Mutations in a minibinder against a Bacillota glycosyltransferase domain

The target was a glycosyltransferase subfamily 4-like N-terminal domain-containing protein from Bacillota.

Target sequence: MRIGIDARPLISESPSGIGIYLLEILRNLERNENTTYILYTNEPIRNQDPVLTGFEKRVVHGKIGTFTICFGLDKALKADKIDEFWGTEHMLPLFAHGVKKVLTVHDLALLINPKWGSRKNAIMQNIFCRLSCKRADKIIAVSEATKKDVVSLLSIDANKITAILNGGVQRVYNSL

Starting binder sequence: MFEEYEAEAARILGKITFLIMESEKIEEVEEEILELLKEFMNVDYPQELKDDIKKEFIKLIKELK

Modelled complex:
Amino acid sequence: MRIGIDARPLISESPSGIGIYLLEILRNLERNENTTYILYTNEPIRNQDPVLTGFEKRVVHGKIGTFTICFGLDKALKADKIDEFWGTEHMLPLFAHGVKKVLTVHDLALLINPKWGSRKNAIMQNIFCRLSCKRADKIIAVSEATKKDVVSLLSIDANKITAILNGGVQRVYNSL
Amino acid sequence: MFEEYEAEAARILGKITFLIMESEKIEEVEEEILELLKEFMNVDYPQELKDDIKKEFIKLIKELK
């Protein structure tokens, strides 16, 4: 099985909270000979965590990371024979047919309080997140509060959403 | 075959996104965006996905006014 992972949170050398979360997932993945993981970004990964030496990396060049993930990955995913894609930062490849889509949703602060970012960027992120949630086969919410927000603010079926419980992050991704 | 239709859909949506992000006032680019959305609806792609995308961009234009 071949799994593509949105690794944009690792483009920065100093990871954000989403980047730290992704590094913890990668450290704790149960590796087997039947599964290959490929890290997708629109720029080279600059994070230097040693775990990253164990993963294939694919740069699909694009100025806007959100646009690259949502619209720009389809050829690369097909060429890499990706069976399943993990959206780690609210975004999925919307036009990738035949790929199981798993989306992780973190904090929806921009949806709840748009004044915290540029208004245009906040609204664009909201739209692409909503579209990605609609296209997802499974949604992983980082908390019960996030799950409630996805249901109420984005009108997504609760049956597609699994909230991470205490100590469950690695367990959820390894059970995919 | 999918590559051609996927590339065309992605190009159109990228141009719409660029117009939105670069404009000072959405009214200045609204007509061009609506024409691009018409072009997007003609791409050979699942109708349900195209409808959803169109609805979200129309909502975005309204919210930016």
């Amino acid at each position: 099985m071949r799994i593509g992972i949105d690794a944009r949170p690792l483009i920065s050398e100093s990871p954000s909270g989403i980047g730290i979360y992704l590094l913890e997932i990668l450290r704790n993945l149960e590796r087997n000979e039947n599964t290959t993981y490929i890290l997708y970004t629109n720029e080279p990964i600059r994070n230097q965590d040693p775990v990253l030496t164990g993963f294939e990396k694919r740069v699909v060049h694009g100025k806007i990371g959100t646009f690259t993930i949502c619209f720009g990955l389809d050829k690369a995913l097909k060429a890499d024979k990706i069976d399943e894609f993990w959206g780690t930062e609210h975004m999925l490849p919307l036009f990738a047919h035949g790929v199981k889509k798993v989306l992780t949703v973190h904090d929806l602060a921009l949806l709840i309080n748009p004044k915290w970012g540029s208004r245009k960027n906040a609204i664009m992120q909201n739209i692409f997140c909503r579209l990605s949630c609609k296209r997802a086969d499974k949604i992983i919410a980082v908390s019960e509060a996030t799950k409630k927000d996805v249901v109420s603010l984005l009108s997504i079926d609760a049956n597609k959403i699994t909230a991470i419980l205490n100590g469950g992050v690695q367990r959820v991704y390894n059970s995919l | 075959m999918f590559e051609e239709y996927e590339a065309e859909a992605a190009r159109i949506l990228g141009k719409i996104t660029f117009l939105i992000m670069e404009s000072e006032k959405i009214e200045e680019v609204e007509e061009e965006i609506l024409e691009l959305l018409k072009e997007f609806m003609n791409v050979d792609y699942p109708q349900e996905l195209k409808d959803d995308i169109k609805k979200e961009f129309i909502k975005l234009i309204k919210e930016l006014k």

Every structure and effect on binding described here was computed, and none was measured experimentally.

1. L60A, in the binder's third helix, greatly increased predicted affinity. The starting design had no reliable placement on the target, whereas the mutant docked with A60 just grazing target I123 and I127. Since alanine contributed so little contact, the gain probably came from removing bulk that had kept the helix from settling. This mutant became the parent.

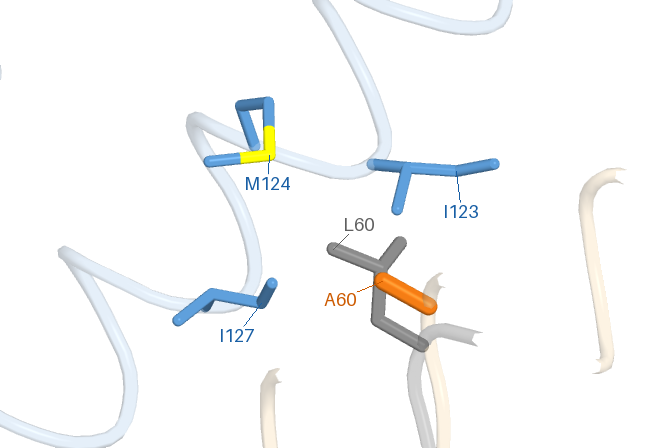
L60A beside target I123, M124 and I127, with the old side chain in gray, the new one in orange and target residues in blue. Dashes in these pictures mark polar contacts in a single prediction; only those that persist from model to model count as bonds in the text.

2. With L49P, also in the third helix, computed binding fell sharply. L49 had rested against target F95 and R135, and the mutant could not be placed with confidence. Proline lacks a backbone amide hydrogen and restricts the chain, so it may have distorted the helix as well as removing a hydrophobic contact. The parent kept L49.

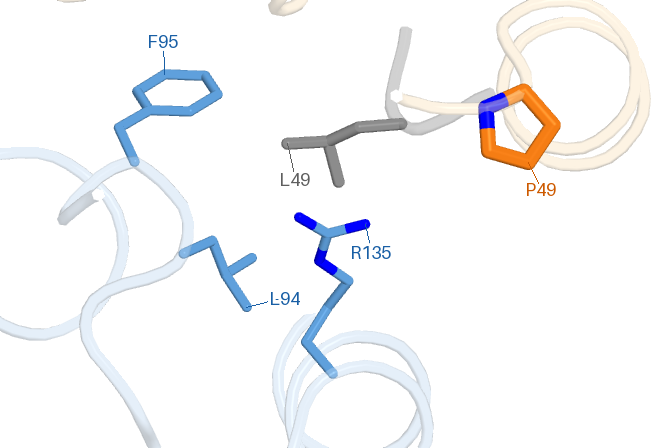
L49P, laid onto the parent's pose, with target L94, F95 and R135.

3. E63G, near the end of the third helix, was predicted to diminish binding and was dropped. The backbone hydrogen bond to target R119 survived, but the distant contacts of binder E3 with target K78 and binder T17 with target F67 disappeared. Glycine's flexibility may have loosened the helix and shifted the binder.

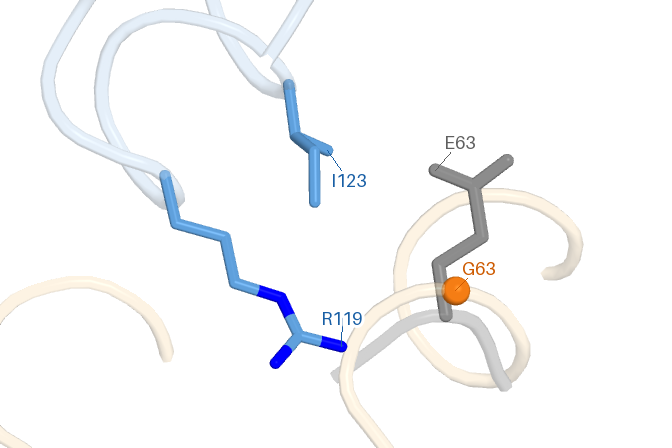
E63G with target R119 and I123.

4. E56Q, midway along the third helix, made the binder less likely to bind, by the model. E56 had lain against target I127 and L131 and formed a salt bridge with R130. Neutral glutamine touched I127 and R130 but gave up the bridge and L131. Binder D52 switched its own salt bridge from target K134 to R130, and binder L49 left target F95. The loss may reflect this wider rearrangement rather than charge alone. The parent was retained.

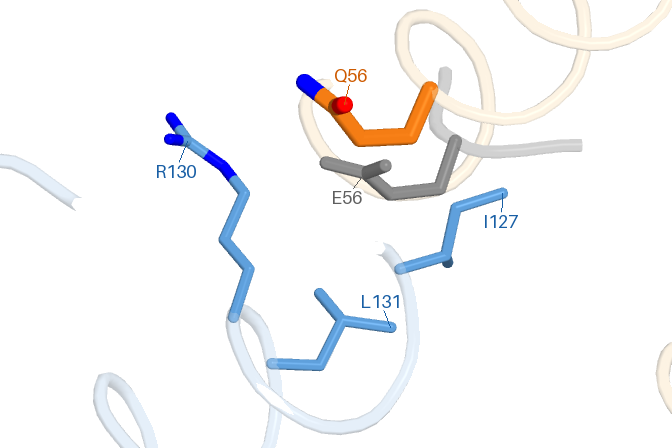
E56Q with target I127, R130 and L131.

5. Combining A9V in the first helix with E56L left predicted affinity essentially unchanged. V9 touched target F95 as alanine had, while L56 kept the hydrophobic contacts with target I127 and L131 without the R130 salt bridge. Binder E6 gained a bridge to target R135, but binder A10 and L49 lost target F71 and F95, respectively. The bridge at position 56 thus appeared dispensable here, although opposing effects could have cancelled. Neither mutation was kept.

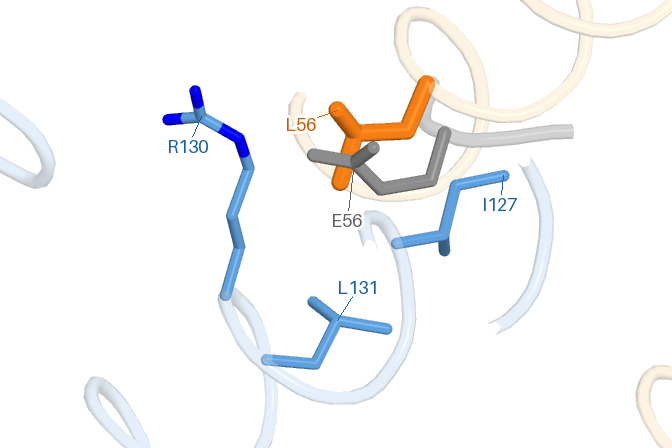
E56L with target I127, R130 and L131.

6. A60Y caused a large drop in computed binding. Unlike alanine, tyrosine made substantial contact, lying against target I123, M124 and I127 and hydrogen bonding to the backbone of K120. However, the first helix lost contacts from A10, T17 and I20 to target F71, F67 and M124, respectively. Together with the leucine result, this suggested that bulk at position 60 props the binder away from the surface. A60 stayed.

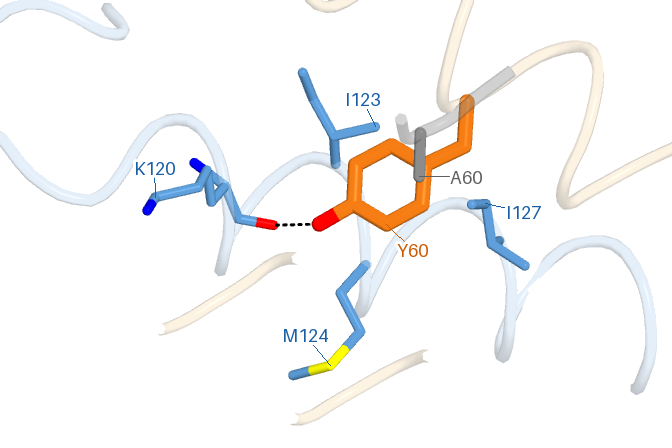
A60Y with target K120, I123, M124 and I127.

7. M21F in the first helix, together with P46E in the loop before the third, was predicted to boost binding. Methionine had touched target K120 and M124, and the broader phenyl ring also reached I64 and N121. Proline had only brushed target H97, whereas glutamate formed a salt bridge with R135. Either change could have helped, and their contributions were not separated. Both passed into the new parent.

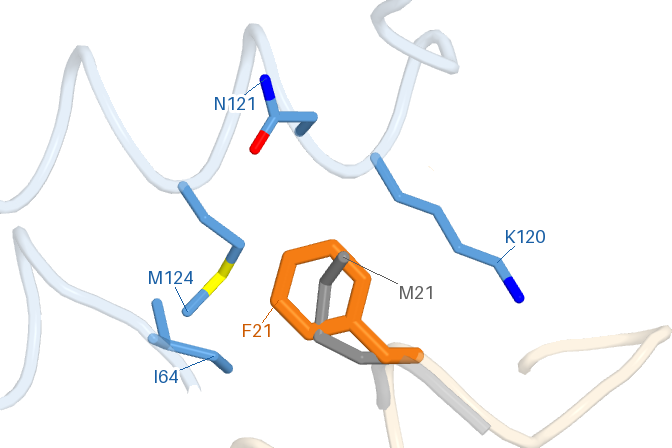
M21F with target I64, K120, N121 and M124.

8. Predicted affinity increased with F40L, in the second helix. F40 had made only marginal contact with target F95, and leucine had no persistent target partner. Elsewhere, binder E6 gained packing and a hydrogen bond to the backbone at target H97, and binder L13 reached target F128, while L13 and T17 left target F67. The benefit seemed indirect, perhaps because the smaller side chain let the first helix reseat. This mutant became the parent.

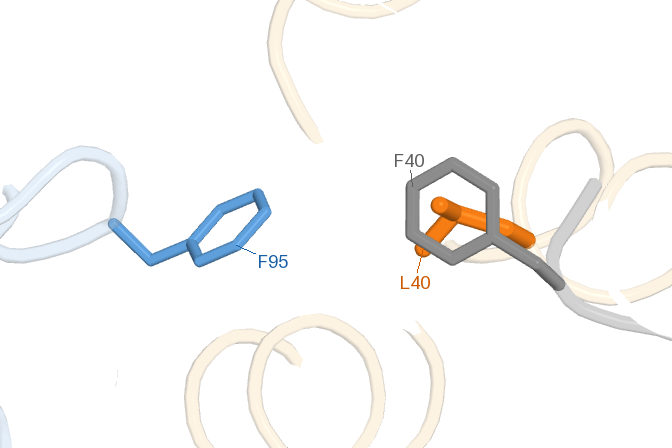
F40L with target F95.

9. K25N, in the loop after the first helix, made no appreciable difference to computed binding. Neither lysine nor asparagine held a lasting contact with the target, consistent with a position where charge matters little. The mutation was not carried forward.

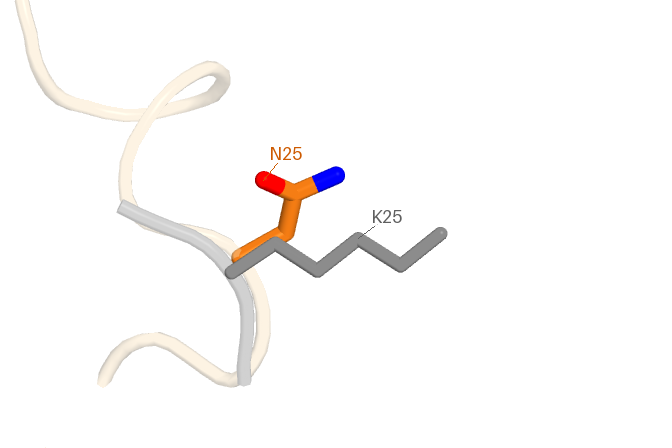
K25N, with no target residue close enough to be drawn.

10. On its own, A9V made the binder much less likely to bind, by the model. Valine still touched target F95, but binder E6 lost both its interactions with target H97, and binder A10 lost target F71. The branched side chain may have lifted this part of the first helix. Its apparent tolerance in mutant 5 could reflect compensation by E56L, or an earlier parent that had no E6 contacts with H97 to lose. A9 was retained.

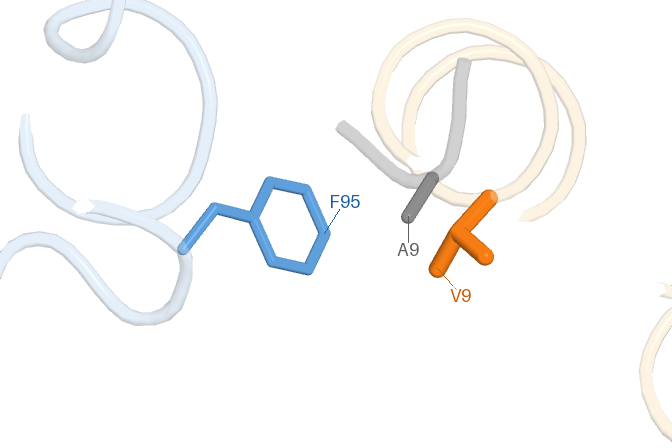
A9V with target F95.

11. Computed binding held roughly level with E56D. The shorter acid preserved the salt bridge to target R130 and the contact with I127, but no longer lay against R130 or L131. Binder D52 also paired with R130, while binder E6 lost its hydrogen bond to target H97. Across its variants, position 56 seemed to manage with either a negative charge or hydrophobic packing, and glutamine may have supplied neither well enough. The parent kept E56.

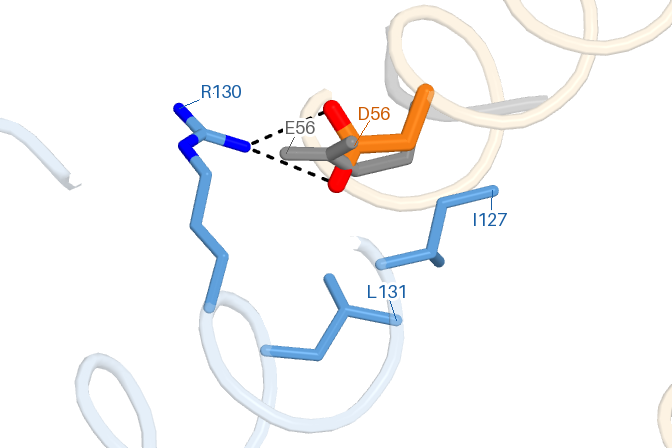
E56D with target I127, R130 and L131.

12. E3N and E6K, both early in the first helix, together decreased predicted affinity steeply. E3 had touched target K78, whereas N3 found no stable partner. K6 stayed against target F95 and hydrogen bonded to its backbone, but lost E6's contacts with H97. Further along, binder A10 and T17 left target F71. Removing acids and adding a lysine probably suited this basic region poorly, though neither mutation could be singled out. Both were discarded.

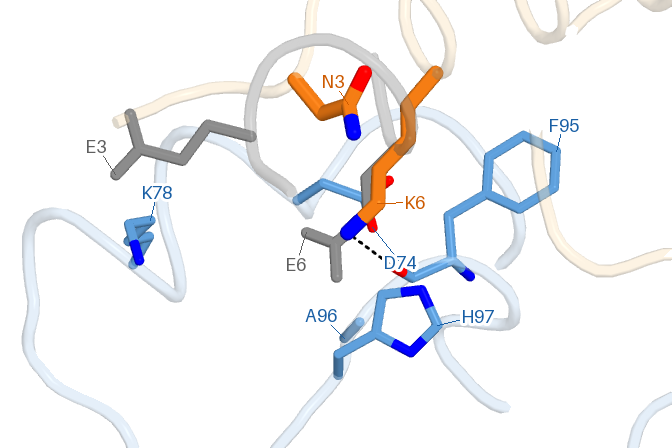
E6K and E3N with target D74, K78, F95, A96 and H97.

13. The pairing of E6F with A9N was predicted to diminish binding. F6 lay against target K75 instead of F95 and H97, and its ring could not replace glutamate's hydrogen bond. N9 still touched target F95, placing a larger, polar group against an aromatic one. Binder T17, I20 and F21 lost target F71, K120 and I64, respectively, suggesting that one or both mutations had displaced the first helix. The parent was unchanged.

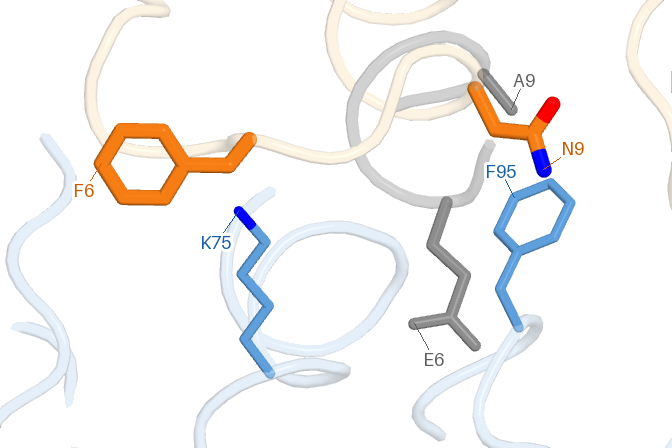
E6F and A9N with target K75 and F95, the parent binder laid onto the mutant's pose.

14. Computed binding went down when A9V was combined with K59E in the third helix. Glutamate removed the close approach of K59 to the similarly charged target R130, but made no lasting contact itself. V9 stayed on target F95, and again binder E6 lost target H97 and binder A10 lost target F71. The decline was smaller than with A9V alone, so relieving the repulsion may have helped, but K59E was not tested by itself. Neither mutation was adopted.

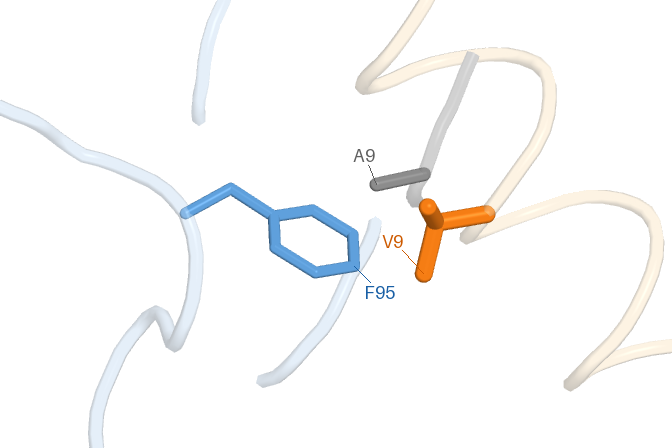
A9V with target F95.

15. F21H left the binder about as likely to bind, by the model. Phenylalanine had touched target I64, F67, K120, N121 and M124. The smaller, more polar histidine kept I64 and made a backbone hydrogen bond to K120, while binder T17 picked up target F67. These gains may have offset the lost packing. The parent kept F21.

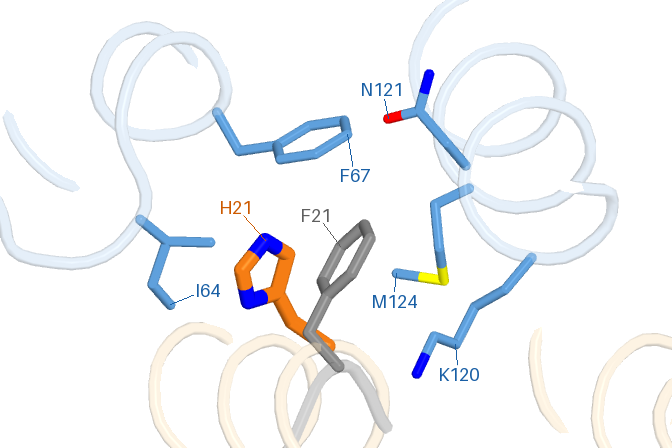
F21H with target I64, F67, K120, N121 and M124.

The best design was mutant 8, carrying M21F, F40L, P46E and L60A. It had a confidently modelled interface and far higher predicted affinity than the starting binder.

Final binder sequence: MFEEYEAEAARILGKITFLIFESEKIEEVEEEILELLKELMNVDYEQELKDDIKKEFIKAIKELK

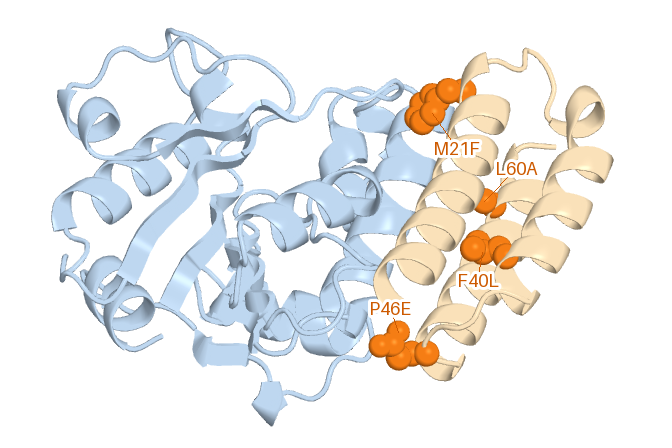
The final complex, with the target in pale blue, the binder in pale orange and side chains that differ from the start as orange spheres.

Overall, the predictions favored a binder whose first and third helices sat close against a hydrophobic target surface. In the first helix, A9, A10, L13, T17 and F21 covered target F95, F71, F128, I64 and M124, with either phenylalanine or histidine serving at position 21. In the third, nonpolar L49, I53 and F57 covered target F95, L131, M124 and I127. Acids suited the basic rim: binder E46, D52 and E56 paired with target R135, K134 and R130, although position 56 also accepted aspartate and, alongside A9V, leucine. Binder E3 lay against target K78, and E6 held the backbone of target H97.

The models also favored restraint in size, with alanine at binder positions 9 and 60 and leucine rather than phenylalanine at 40. They disfavored proline at 49, glycine at 63, glutamine at 56 and the paired mutations that replaced E6. Above all, they argued against bulk that adds local contacts at the expense of the fit elsewhere.